The target is a secreted bacterial protein.

Target sequence: MRVTSYILGSILLCSSFTATAYNDSKSKKLLNDALSAAPIALRSKVTVLDWDHKVLKQGSNNYTCFPTPPHLKGKAPMCLDGPWLAWADAWMNKKPFQAKAMGISYMLAGDEGASNIDPYAKGKTSDNQWVKEGPHLMIITPDKTLLDSLPTDPRNGGPYVMWKGTPYVHIMIPVATKK

Starting minibinder sequence: GDDDDDDDDDDDDSSGSELAQMAKALADLIEDLEKEVRDDPNNRAARRMLKNARRVLRFIQRLRRRRRRRR

All structures and effects described here were computed, and none was measured.

## Design 1: E18Q/L29I

Swapping E18Q/L29I into helix 1 of the starting binder reduced predicted binding. E18 had rested against the target's M102 and P142, and L29 against its P39. Glutamine removed a negative charge, while isoleucine moved a branch closer to the backbone. The variant could not be placed reliably on the target, and neither swap could be singled out as the cause.

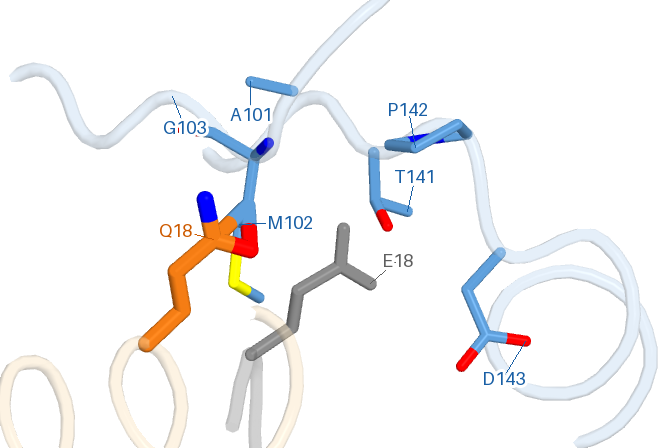
E18Q near the target's M102, T141 and P142, with the old side chain gray, the new one orange and target residues blue. Each close-up shows one of several predicted models, with close polar atoms joined by dashes; the discussion ignores those that don't recur across predictions.

## Design 2: L19F/R55Q

The pair L19F/R55Q was expected to hurt. In the incumbent, still the starting binder, L19 in helix 1 touched the target's L146, and R55 in helix 2 hydrogen-bonded to the backbone of target G157. The variant's position was uncertain. Phenylalanine may have been too bulky, or glutamine too short to keep the bond.

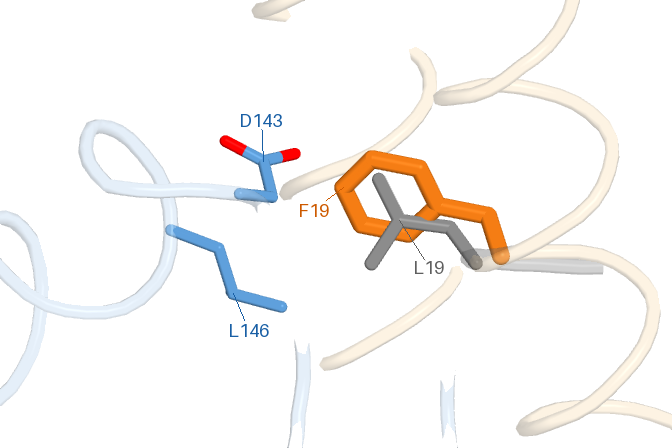
L19F beside the target's D143 and L146.

## Design 3: R55Y/F59V

With R55Y/F59V, both in helix 2, predicted binding was greatly reduced. Tyrosine replaced the arginine that reached the target's G157, and valine replaced a ring that lay against target L150 and P159. No dependable binding arrangement emerged. Losing either the hydrogen bond or the broad nonpolar contact could have been responsible.

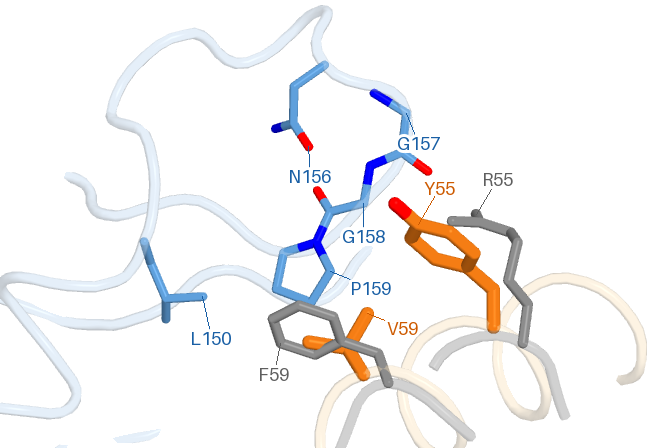
R55Y/F59V, overlaid on the earlier design's pose, with the target's L150, G157 and P159.

## Design 4: E18N/M22I

Predicted binding was greatly improved by E18N/M22I in helix 1. The binder's N18 kept the contact with target M102 and traded the one with P142 for a hydrogen bond to T141. I22 met the target's M102 and I139, as methionine had, but with a shorter, less flexible side chain. Elsewhere, binder R48 lost its contact with target T177.

The new hydrogen bond, a snugger nonpolar fit or both may have supplied the gain, since the swaps were not tested separately. This design became the incumbent.

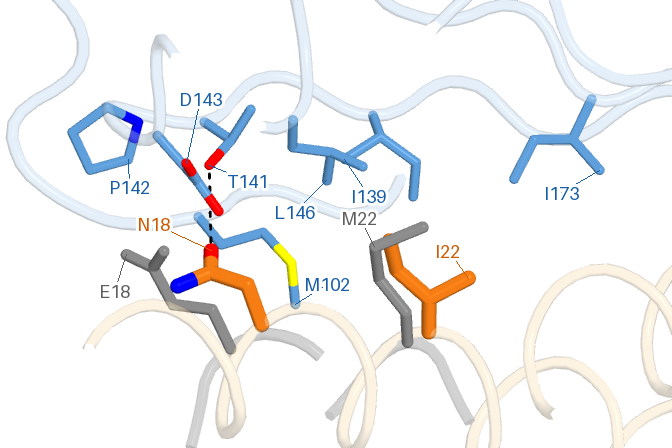
E18N/M22I among the target's M102, I139, T141 and P142.

## Design 5: D32K

D32K, in helix 1, was expected to hurt badly. The binder's aspartate had nestled against target P39 and I40 and hydrogen-bonded to the backbone of I40 and A41. A carboxylate is well suited to accepting bonds from backbone NH groups, which lysine's positive tip cannot do. That probably explained why the variant had no convincing placement.

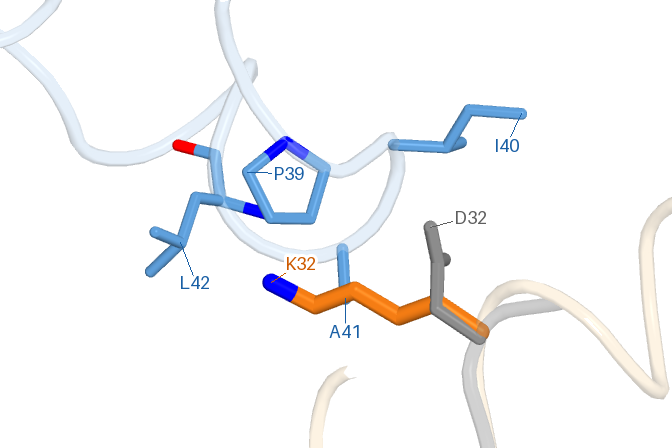
D32K, superimposed on the earlier design's pose, beside the target's P39, I40 and A41.

## Design 6: F59Y

F59Y left predicted binding essentially unchanged. In helix 2, tyrosine lay against the target's L150 and P159 just as phenylalanine had. The ring seemed to provide the contact, and the added hydroxyl found no evident partner. The incumbent kept F59.

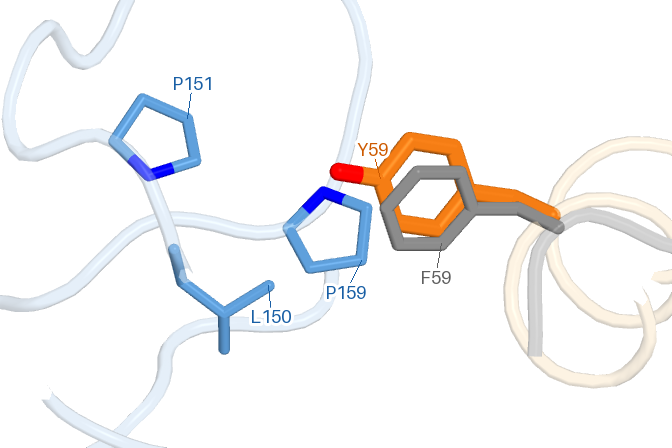
F59Y next to the target's L150, P151 and P159.

## Design 7: A25S

Predicted binding fell sharply with A25S. The alanine's methyl group, on helix 1, had sat against the target's I104, and with serine the complex could not be modelled with confidence. A hydroxyl pressed against a nonpolar surface gives up bonds to water without replacing them, a likely cost here.

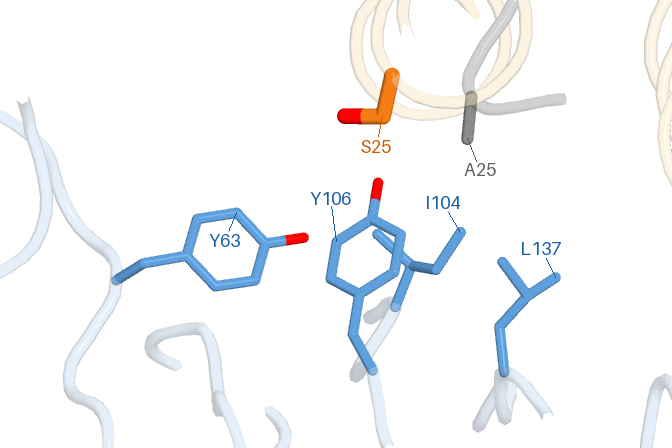
A25S near the target's I104, Y106 and L137.

## Design 8: I22F

The swap I22F was expected to hurt severely. Binder I22 had fitted against the target's M102 and I139, whereas the phenylalanine variant had no well-defined position. Methionine and isoleucine had both been accommodated, so nonpolar character alone was apparently insufficient. The wide, rigid ring may have crowded the site.

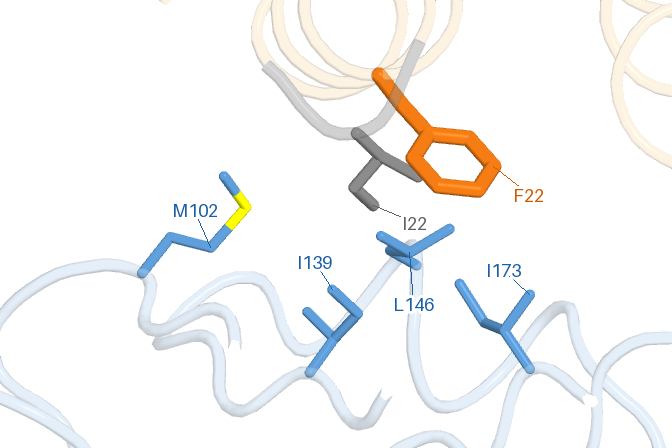
I22F, laid over the earlier design's pose, with the target's M102, I139, L146 and I173.

## Design 9: L26G/E36S

Together, L26G/E36S greatly reduced predicted binding. On helix 1, L26 had only grazed the target's L137 and V175, while E36 leaned on target I40. Both swaps removed side-chain bulk, and glycine also tends to destabilize helices. The variant's placement was unreliable, so lost contact could not be distinguished from a weakened helix.

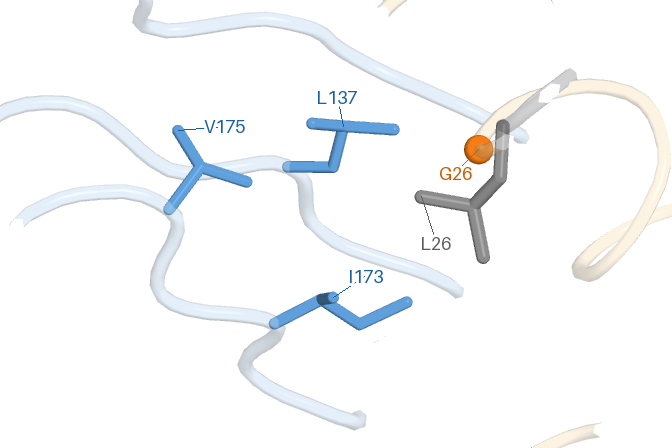
L26G near the target's L137, I173 and V175.

## Design 10: R67S

A large reduction in predicted binding followed R67S. Near the end of helix 2, the arginine had formed a salt bridge with the target's D143. Serine, short and uncharged, held no consistent contact with the target. The result suggested that this charge pair was an important anchor.

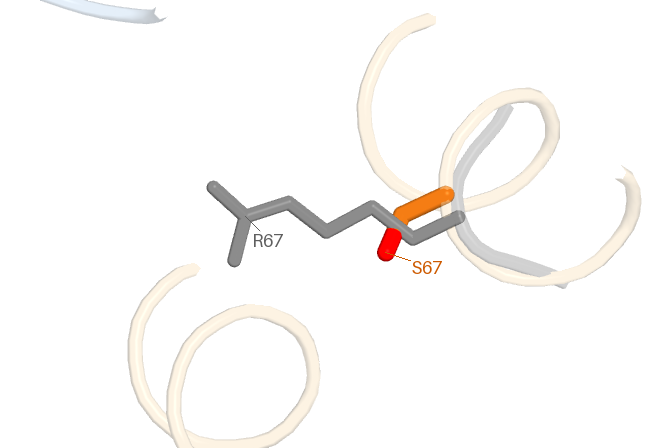
R67S, with the old binder overlaid on the new pose and no target residue close enough to be drawn.

## Design 11: A53S

A53S was expected to help. Both alanine and serine at this helix 2 position merely brushed the target's V175, so the contacts did not explain the gain. The design became the incumbent, carrying E18N/M22I/A53S.

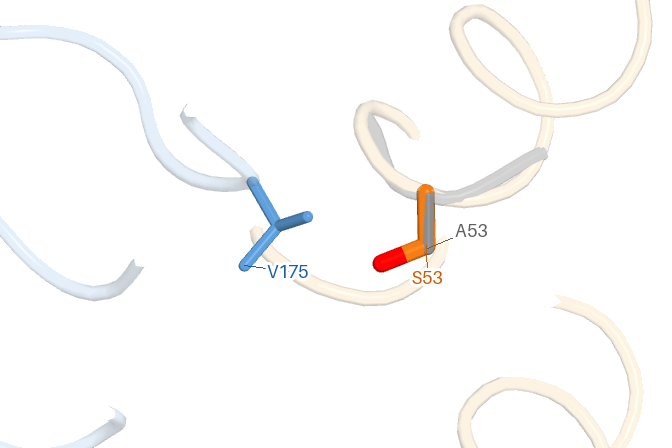
A53S beside the target's V175.

## Design 12: V56Q

Predicted binding improved with V56Q in helix 2. Valine had touched the target's I173. The longer glutamine kept that contact, reached target G158 and P174, and hydrogen-bonded to the P174 backbone. Binder L26 also settled against target L137.

Glutamine probably suited the site because its methylene groups could cover nonpolar surface while its amide met a backbone carbonyl. The swap joined the incumbent.

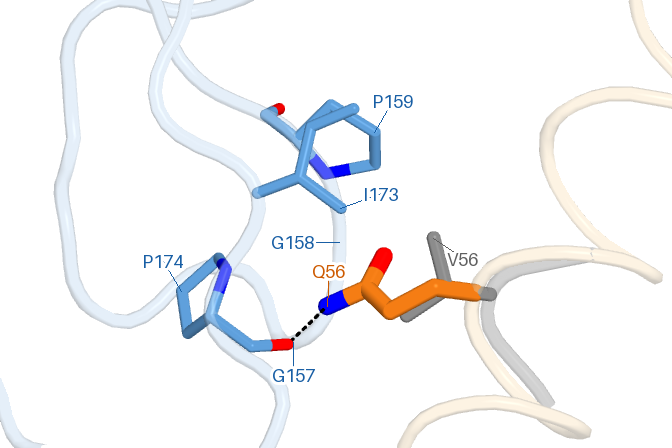
V56Q among the target's G158, P159, I173 and P174.

## Design 13: A25G

A25G reduced predicted binding. Where the binder's alanine had sat firmly against target I104, glycine made only glancing contact with I104 and Y106. Removing the methyl group probably left a gap and may have loosened helix 1. Taken with A25S, this pointed to a site that preferred a small nonpolar side chain.

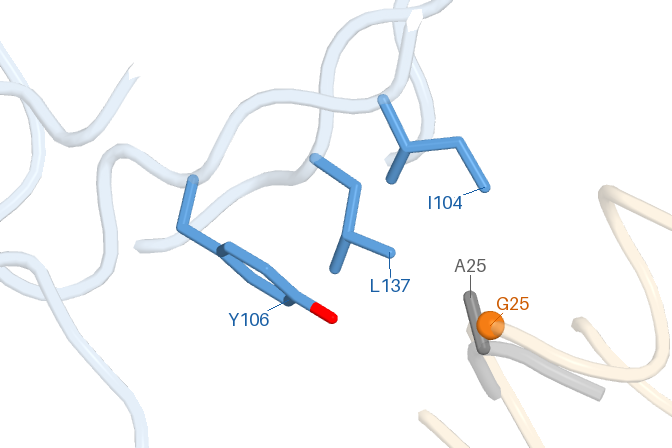
A25G near the target's I104, Y106 and L137.

## Design 14: A25G/M49Q

The combination A25G/M49Q was expected to hurt a great deal. Binder G25 lost touch with target I104 and only skimmed Y106. In helix 2, M49 had spanned the target's L108, P135 and V175, but glutamine kept only P135. Binder D32 also lost its packing against target A41.

Because A25G alone had cost less against the same incumbent, M49Q appeared to add to the loss. Its polar amide was probably a poor substitute for methionine on this nonpolar patch.

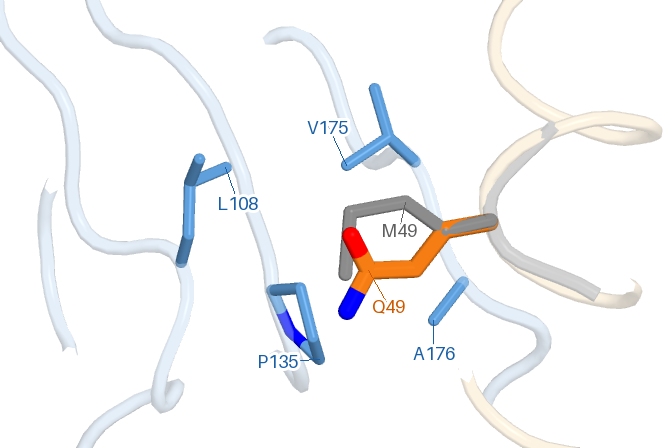
M49Q with the target's L108, P135, V175 and A176.

## Design 15: L26V

With L26V, predicted binding was about the same. Leucine had rested on the target's L137, which the shorter valine only just reached. Close contact from this helix 1 position therefore seemed dispensable, at least while a nonpolar side chain remained. The incumbent kept L26.

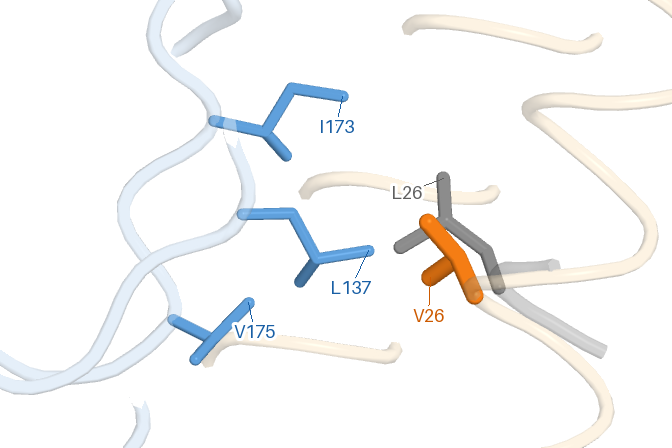
L26V beside the target's L137, I173 and V175.

## The final design

The best design overall was design 12, carrying E18N/M22I/A53S/V56Q. Its interface was modelled with confidence, and its predicted binding was greatly improved over the start.

Final sequence: GDDDDDDDDDDDDSSGSNLAQIAKALADLIEDLEKEVRDDPNNRAARRMLKNSRRQLRFIQRLRRRRRRRR

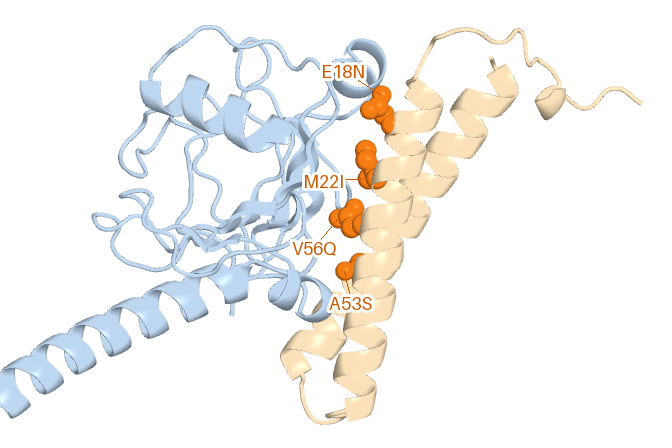
The whole final complex, with the target pale blue, the binder pale orange and side chains that differ from the start as orange spheres.

The predictions favored closely fitted nonpolar side chains on the target's hydrophobic surface. On the binder, these were isoleucine at 22 against target M102 and I139, alanine at 25 against I104, and methionine at 49 across L108, P135 and V175. Position 59 accepted phenylalanine or tyrosine beside target P159, and position 26 accepted leucine or valine.

They also favored polar side chains that had specific partners. Binder D32 bonded to the backbone of target I40 and A41, and Q56 to that of P174. R67 paired with target D143 and, in the final model, also hydrogen-bonded to S149 and the T145 backbone. N18 was favored alongside I22, and S53 for no evident reason. R55 kept its bond to target G157, although its value was never isolated.

The changes predicted to hurt, and so to be avoided, were a ring at binder position 22, serine or glycine at 25, charge reversal at 32, loss of the arginine at 67 and, probably, a polar replacement for M49.